# Minibinder variants against a Burkholderia type III secretion protein

The target is a type III secretion protein from Burkholderia, or possibly one domain of it.

Target sequence: MNLFATLMAGKPSKFEAALDRSGGLDALIRQLKDAEAAMRKQWEHRPDSQDRASVLRYAEAISCARVELERLKASE

Starting binder, the first lead: MSREEEFEALLRKKDGFPGTLAEVRLAAREAARVGVEPRLRVLQAVRKVVDENPGVRAEVDPEVPEALETVLDMLIITYEAAEERRERRRRGQ

The predicted pose of the binder on its target:
């Protein structure tokens, strides 16, 4: 049983319907991938920055959200 | 059950990530196999990390934090609704 089917066991929510519109899930995944890459590059290129730990934590949070969305897509 | 606790501990311990994308992906797959509620806990913890680390907006397109928060909030709401529906079915409604 895929996770997306479990989440939609009842009537689809507005969020679930937005994900089903043309390209919505792929667009979100792409946006998160691009953001993750940009923040990891910033983390790599600024080892002395005061916000370096925050940049890494944010990049890892983006990665978790992206992984979850990719899992929903693969469960199709 | 112990896998769910291990996943949450990994996220919290490393401030709390295990450190690599591969490890995060493995943990997310393992949590999904045991149920939605452990994934809901993980997403809530990640959402808290985002709230506690707002300081990157000036360094990137301001749409990046907005998209991340939107996605996390939408996933949390969806998983909460799914868990409520699943729990009601278990009780025989």
């Amino acid at each position: 049983m895929n996770l997306f089917a479990t989440l939609m066991a009842g009537k689809p929510s507005k969020f679930e319907a937005a994900l089903d519109r043309s390209g919505g899930l792929d667009a979100l995944i792409r946006q998160l991938k691009d953001a993750e890459a940009a923040m990891r590059k910033q983390w790599e290129h600024r080892p002395d920055s005061q916000d370096r730990a925050s940049v890494l934590r944010y990049a890892e949070a983006i990665s978790c959200a992206r992984v979850e969305l990719e899992r929903l897509k693969a469960s199709e | 059950m112990s896998r769910e606790e291990e996943f949450e501990a990994l996220l919290r311990k490393k401030d709390g990530f295990p450190g690599t994308l591969a490890e995060v992906r493995l943990a997310a797959r393992e949590a999904a196999r045991v149920g939605v509620e452990p994934r809901l806990r993980v997403l809530q913890a990640v959402r808290k990390v985002v709230d506690e680390n707002p300081g990157v907006r000036a360094e990137v397109d301001p749409e990046v934090p907005e998209a991340l928060e939107t996605v996390l909030d939408m996933l949390i709401i969806t998983y909460e609704a799914a868990e409520e529906r699943r729990e009601r079915r278990r009780r025989g409604q």

All structures and binding outcomes here come from computation, not from measurement.

## The binder's rim and helix 5

Trial 1. Binder Glu52, in helix 3, has no steady contact with the target. Is Glu52→Gln good or bad for predicted binding?

Prediction: Neither, and the starting design remains the current lead. Gln52 also lacks a steady partner. The binder shifts, bringing its Asn53 against target Tyr58 and breaking the hydrogen bond from its Glu59 to target Gln42. The charge at position 52 seems to matter little.

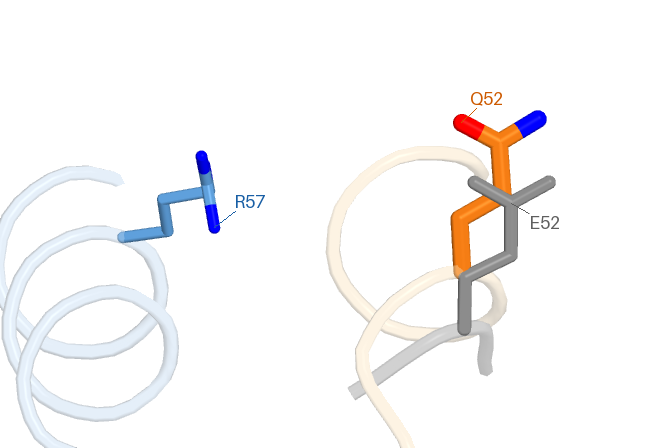
Glu52→Gln beside target Arg57, with the old side chain gray, the new one orange and the target residue blue. Only one of the repeated predictions is pictured each time, with dashes for its possible hydrogen bonds; a bond that most other predictions lack is treated as absent in the text.

Trial 2. Neither Asp15 in binder helix 1 nor Arg47 in helix 3 touches the target consistently. How should Asp15→Ala + Arg47→Lys rank against the current lead?

Prediction: Below it, so the pair is dropped. The variant cannot be placed reliably on the target. The contacts do not explain the loss, and neither mutation can be singled out.

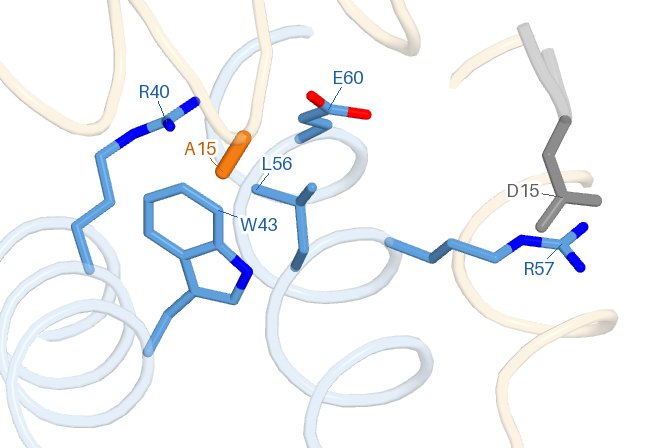
Asp15→Ala overlaid on the earlier pose, with target Arg40, Trp43, Leu56, Arg57 and Glu60.

Trial 3. Binder Leu68, in helix 5, nestles against target Tyr58, Ala61 and Ile62. With Leu68→Arg, would the modelled complex be more or less stable?

Prediction: Less stable, and Leu68 stays. No dependable arrangement of the complex emerges. Arginine probably suits this nonpolar patch poorly, because burying its charge means shedding water without gaining an acidic partner.

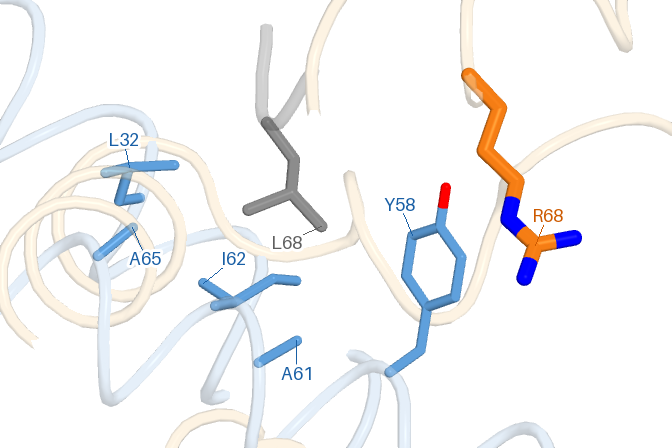
Leu68→Arg overlaid on the earlier pose, among target Leu32, Tyr58, Ala61, Ile62 and Ala65.

Trial 4. Binder Arg86, farther along helix 5, makes no lasting target contact. Is the Arg86→Asn variant expected to bind at least as well as the current lead?

Prediction: Yes, it roughly matches the lead, without replacing it. Its placement is uncertain, so no new contacts can be described. Arg86 probably contributes little.

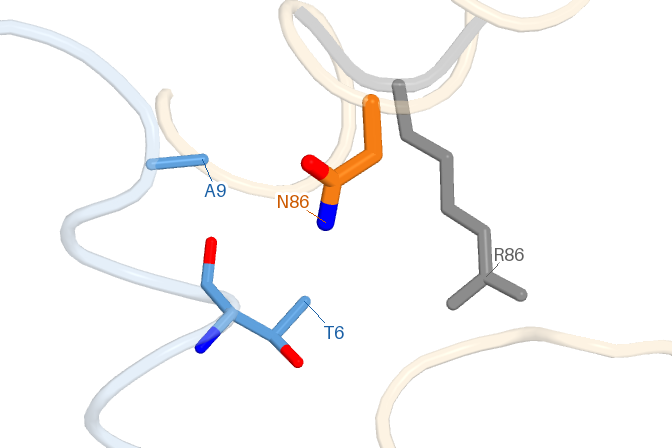
Arg86→Asn overlaid on the earlier pose, with target Thr6 and Ala9.

## Around the target's Ser54, Glu60 and Phe15

Trial 5. Asn53, in a binder loop, rests against target Ser54 and hydrogen-bonds to it. Is the binder improved by Asn53→Asp?

Prediction: It appears not; the ranking holds and Asn53 stays. Asp53 preserves both interactions and adds a salt bridge to target Arg57. In a shifted pose, binder Leu21 meets target Glu60 and binder Met74 meets target Leu19. However, binder Glu59 loses its hydrogen bond to target Gln42, and binder Tyr79 its packing against target Glu68. The gains and losses may cancel.

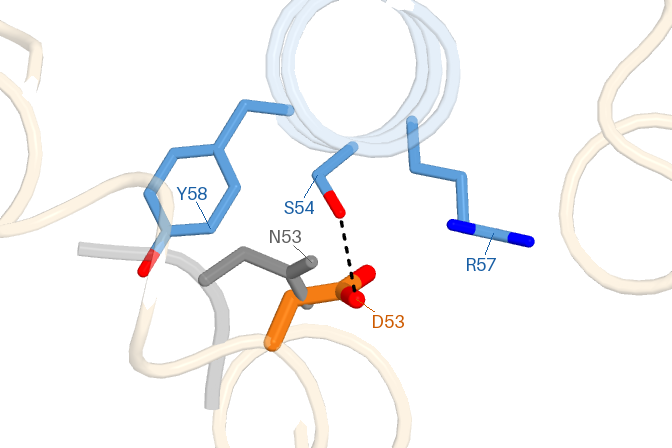
Asn53→Asp with target Ser54, Arg57 and Tyr58.

Trial 6. Binder Leu21, in helix 2, has no regular partner on the target. Is Leu21→Val good or bad for predicted binding?

Prediction: Neither, and the lead is unchanged. The pose moves, and Val21 only grazes target Glu60. Such a glancing contact between a nonpolar side chain and an acid presumably offers little.

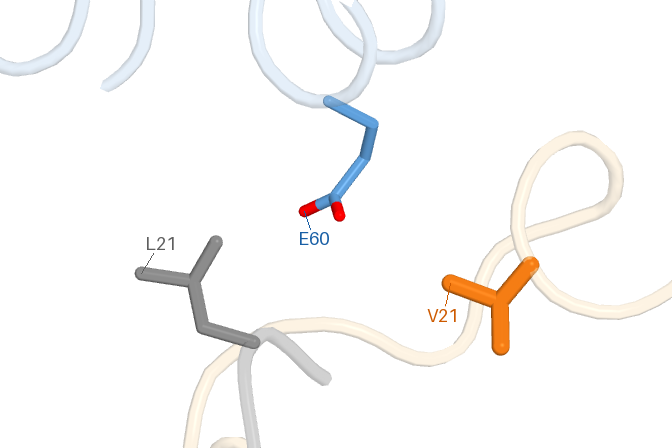
Leu21→Val near target Glu60, with the old binder overlaid on the new pose.

Trial 7. Binder Phe17, in a loop, touches target Cys64, while binder Met74, in helix 5, lies against target Phe15. Where should Phe17→Trp + Met74→Leu rank relative to the current lead?

Prediction: Level with it, and the pair is not kept. The pose is too uncertain to assign contacts. Both mutations preserve hydrophobic character, which may explain the tolerance, though opposing effects could also cancel.

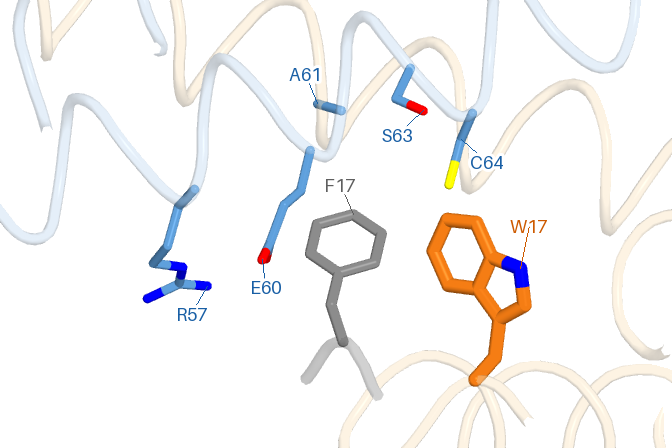
Phe17→Trp overlaid on the earlier pose, with target Arg57, Glu60, Ala61, Ser63 and Cys64.

Trial 8. Binder Thr70, in helix 5, makes no steady target contact. Would Thr70→Asn make the modelled complex more or less stable?

Prediction: Far more stable, and this variant becomes the current lead. The binder repositions so that its Asn70 and Val71 both lie against target Phe15, while its Asn53 reaches target Tyr58. Asparagine's flat amide can rest on an aromatic ring, and fuller coverage of Phe15 is a plausible source of the gain.

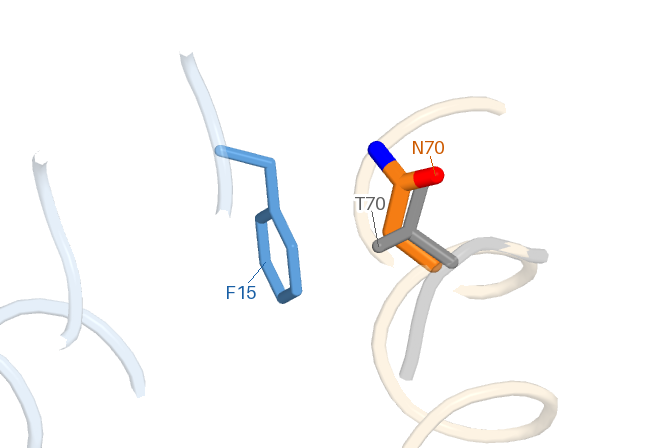
Thr70→Asn beside target Phe15, with the old binder overlaid on the new pose.

## The binder's helix 3 and neighbouring helices

Trial 9. In binder helix 3, Val42 has no steady contact, and Val46 sits against target Ala61 and Cys64. Does Val42→Arg + Val46→Ala at least equal the current lead in predicted binding?

Prediction: Yes, it surpasses the lead and takes its place. Ala46 keeps both partners, while Arg42 only brushes Cys64. As the pose shifts, binder Leu43 gains target Cys64 and binder Thr20 gains target Leu19.

Binder Asn53 and Pro65 leave target Tyr58, binder Leu75 leaves target Leu69, and binder Glu23 approaches the like charge of target Glu76. A smaller residue at 46 may let the helix settle better, but the credit belongs to the pair.

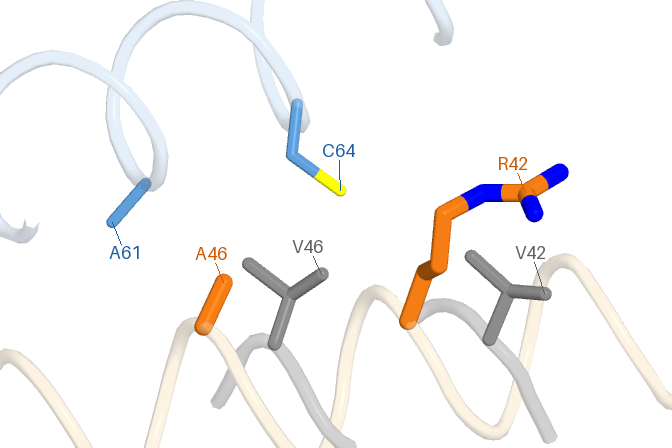
Val42→Arg + Val46→Ala with target Ala61 and Cys64.

Trial 10. Binder Leu10, in helix 1, now touches target Leu7. Does Leu10→Phe improve the binder?

Prediction: Apparently not; expected binding is about the same, and Leu10 stays. Phe10 holds no steady target contact, which suggests that the interaction with Leu7 is dispensable.

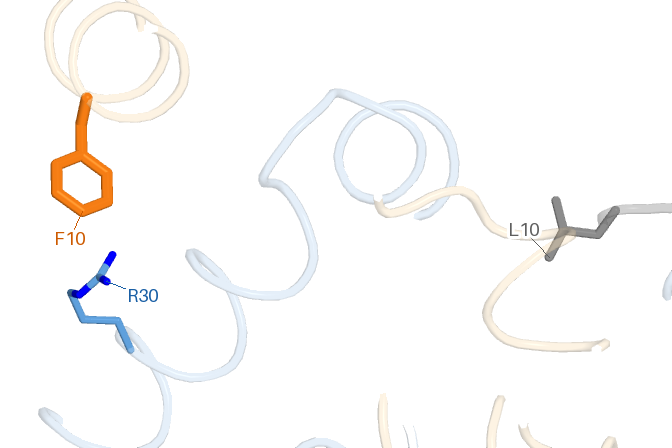
Leu10→Phe with target Arg30, the old binder overlaid on the new pose.

Trial 11. Binder Val49, in helix 3, contacts target Arg57 and Ala61. Is Val49→Trp good or bad for predicted binding?

Prediction: Neither, so Val49 remains. Trp49 keeps Arg57 but not Ala61, and binder Val71 picks up target Ala65. The site seems to have room for a large ring without rewarding it.

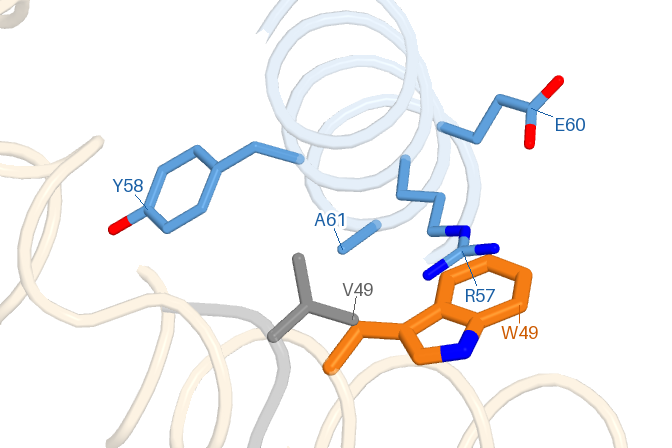
Val49→Trp with target Arg57, Tyr58, Glu60 and Ala61.

Trial 12. Binder Ala46 touches target Ala61 and Cys64, and binder Leu72, in helix 5, covers target Ala65. How should Ala46→Ile + Leu72→Asp rank against the current lead?

Prediction: Far below it, and both mutations are discarded. There is no trustworthy pose to inspect. Isoleucine could crowd helix 3, and aspartate could put a charge against a nonpolar surface, but this trial cannot separate the two.

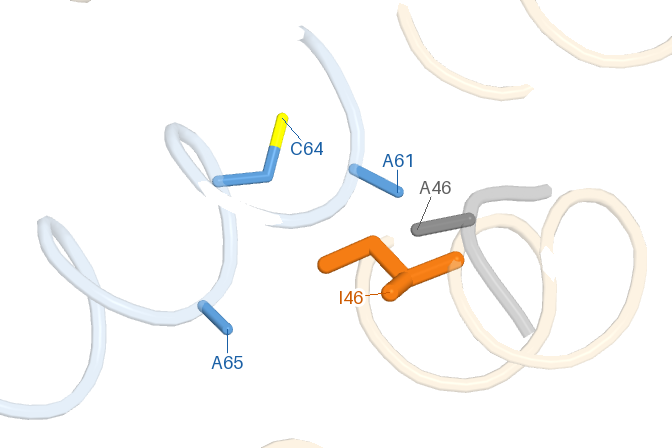
Ala46→Ile with target Ala61, Cys64 and Ala65.

Trial 13. Binder Arg25, in helix 2, has no persistent target contact. With Arg25→Glu, would the modelled complex be more or less stable?

Prediction: About equally stable, and Arg25 is retained. Glu25 touches target Phe4, but an acid against a nonpolar ring probably adds little.

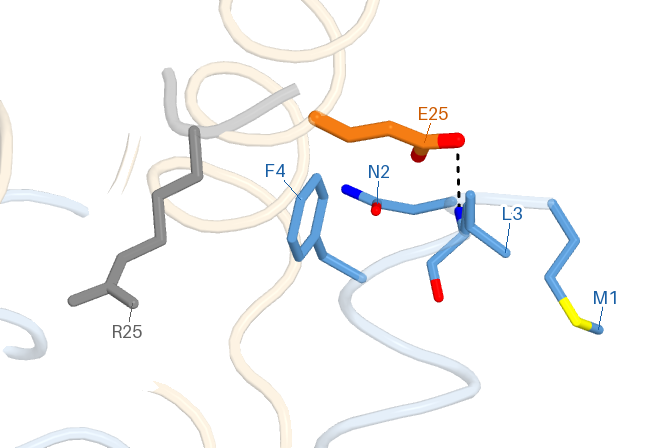
Arg25→Glu with target Met1, Asn2, Leu3 and Phe4, the old binder overlaid on the new pose.

Trial 14. Binder Ala46 still rests on target Ala61 and Cys64. Is Ala46→Ile alone expected to meet the standard of the current lead?

Prediction: No, it falls far short, and Ala46 stays. Ile46 touches the same residues, but binder Leu43 loses target Cys64 and binder Val49 loses target Ala61. The branched side chain likely props the helix away from the target. It suffices for a large loss, so the effect of Leu72→Asp in trial 12 remains unknown.

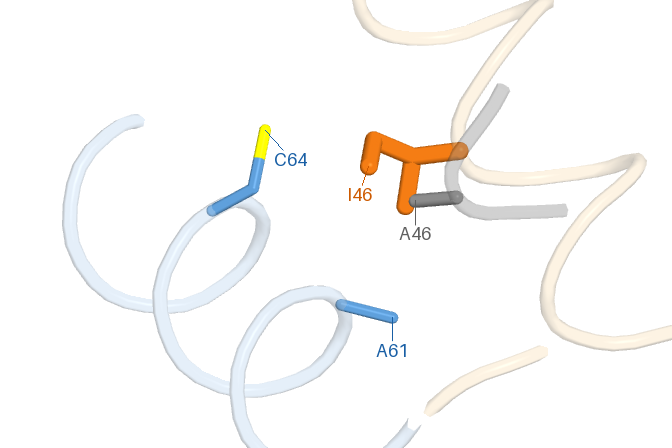
Ala46→Ile with target Ala61 and Cys64.

## The target's leucine-rich surface and the binder's helix 1

Trial 15. Binder Val71, in helix 5, fits among target Phe15, Leu28 and Leu69. Is the binder improved by Val71→Tyr?

Prediction: It appears not; expected binding worsens greatly, and Val71 is kept. Tyr71 touches target Leu28 and Leu32 but gives up Phe15 and Leu69. The pose shifts, and binder Leu43 comes off target Cys64. The ring and its hydroxyl are probably too bulky and polar for this hydrophobic site.

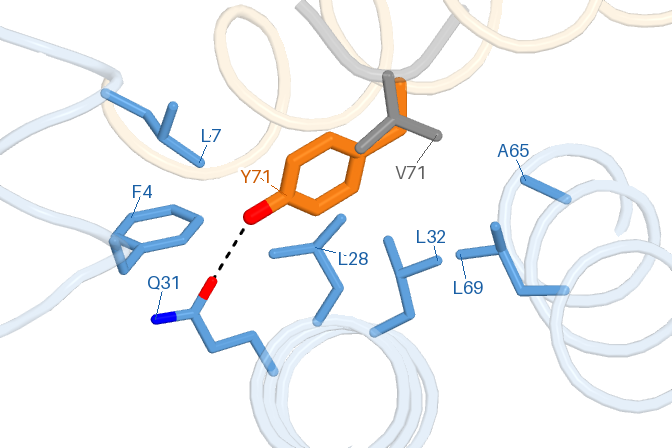
Val71→Tyr among target residues including Leu28, Gln31, Leu32 and Leu69.

Trial 16. Binder Glu23, in helix 2, lies near target Glu76, which is also negatively charged. Is Glu23→Ile good or bad for predicted binding?

Prediction: Good, and the variant becomes the current lead. Ile23 settles against target Leu19 and Leu25 in an adjusted pose, while binder Thr20 releases Leu19. Binder Lys13 hydrogen-bonds to the backbone of target Gly10, and binder Lys14 gains packing and a salt bridge with target Glu16. Trading repulsion for hydrophobic contact likely explains the improvement.

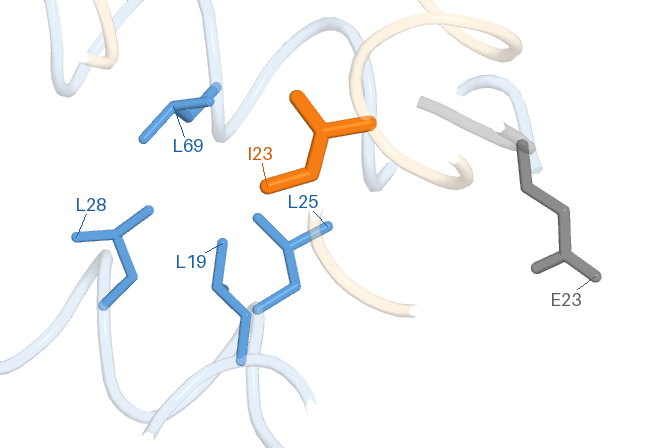
Glu23→Ile with target Leu19, Leu25, Leu28 and Leu69, the old binder overlaid on the new pose.

Trial 17. Binder Asp15, in helix 1, still has no steady target partner. Where should Asp15→Ala rank against the current lead?

Prediction: Above it, and the mutation is carried forward. Ala15 makes no steady contact either. Binder Leu26 gains target Leu72, while binder Lys14 stops packing against target Glu16. Binder Lys13 and Glu66 lose their hydrogen bonds to target Gly10 and Ser13, respectively.

These changes do not clearly explain the gain, though alanine may favor the helix more than aspartate does. The result casts suspicion on Arg47→Lys in trial 2, but the surrounding design differs.

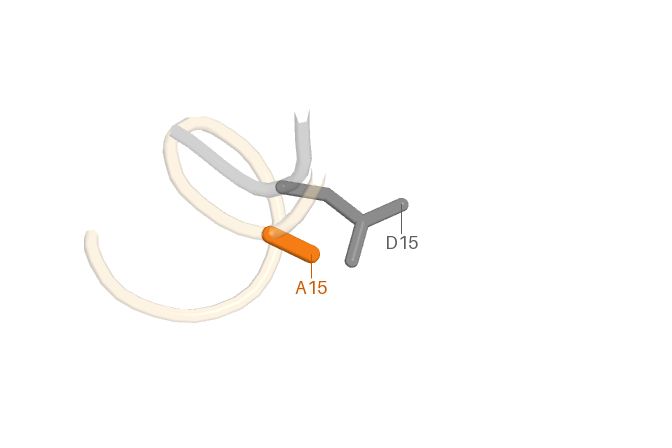
Asp15→Ala, with no target residue close enough to be drawn.

Trial 18. Binder Leu26, in helix 2, touches target Leu72 and Glu76. Binder Tyr79, in helix 5, leans on target Glu68 and hydrogen-bonds to it. Would Leu26→Val + Tyr79→Phe make the modelled complex more or less stable?

Prediction: Far less stable, so neither mutation is kept. The shorter Val26 reaches only Leu72. Phe79 lacks the hydroxyl needed for the hydrogen bond and scarcely meets Glu68. Either loss, or both, could account for the drop.

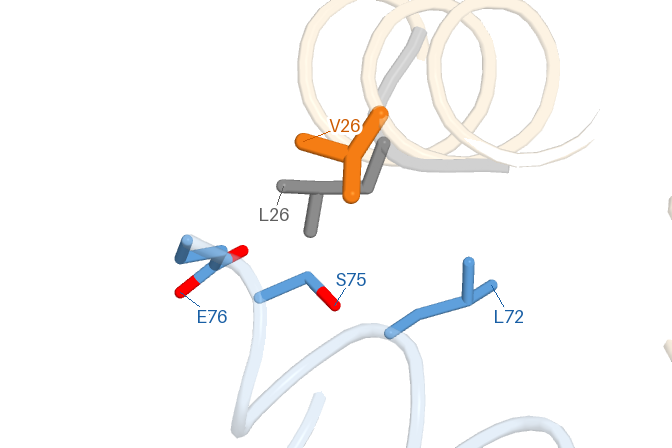
Leu26→Val with target Leu72, Ser75 and Glu76.

## The whole interface

The best design overall comes from trial 17 and carries Asp15→Ala + Glu23→Ile + Val42→Arg + Val46→Ala + Thr70→Asn. It is predicted to bind far better than the start, and its interface is modelled with confidence.

Final sequence: MSREEEFEALLRKKAGFPGTLAIVRLAAREAARVGVEPRLRRLQAARKVVDENPGVRAEVDPEVPEALENVLDMLIITYEAAEERRERRRRGQ

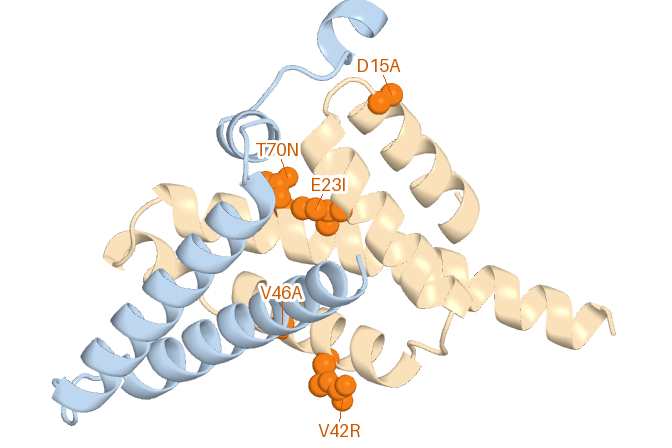
The final complex, with the target pale blue, the binder pale orange and the side chains that differ from the start as orange spheres.

The predictions favor a closely fitted, mostly nonpolar core. On binder helix 5, Leu68 covers target Tyr58 and Ile62, Leu72 covers target Ala65, and a compact Val71 sits among target Phe15, Leu28 and Leu69. Binder Asn70 is preferred to threonine beside target Phe15. Binder position 46 does best with a small residue facing target Ala61 and Cys64, and position 23 with a hydrophobic one facing target Leu19 and Leu25. Away from the contact surface, alanine is favored over aspartate at binder position 15.

Polar contacts border this core. Target Glu68 takes a hydrogen bond from binder Tyr79 and a salt bridge from binder Arg39, while target Ser54 accommodates either asparagine or aspartate at binder position 53.

In the binder, the predictions argue against arginine at 68, extra bulk at 46 or 71, an acid at 23, and shortening Leu26 together with removing the Tyr79 hydroxyl. The mutations tried at binder positions 10, 21, 25, 49, 52 and 86 make little difference to expected binding.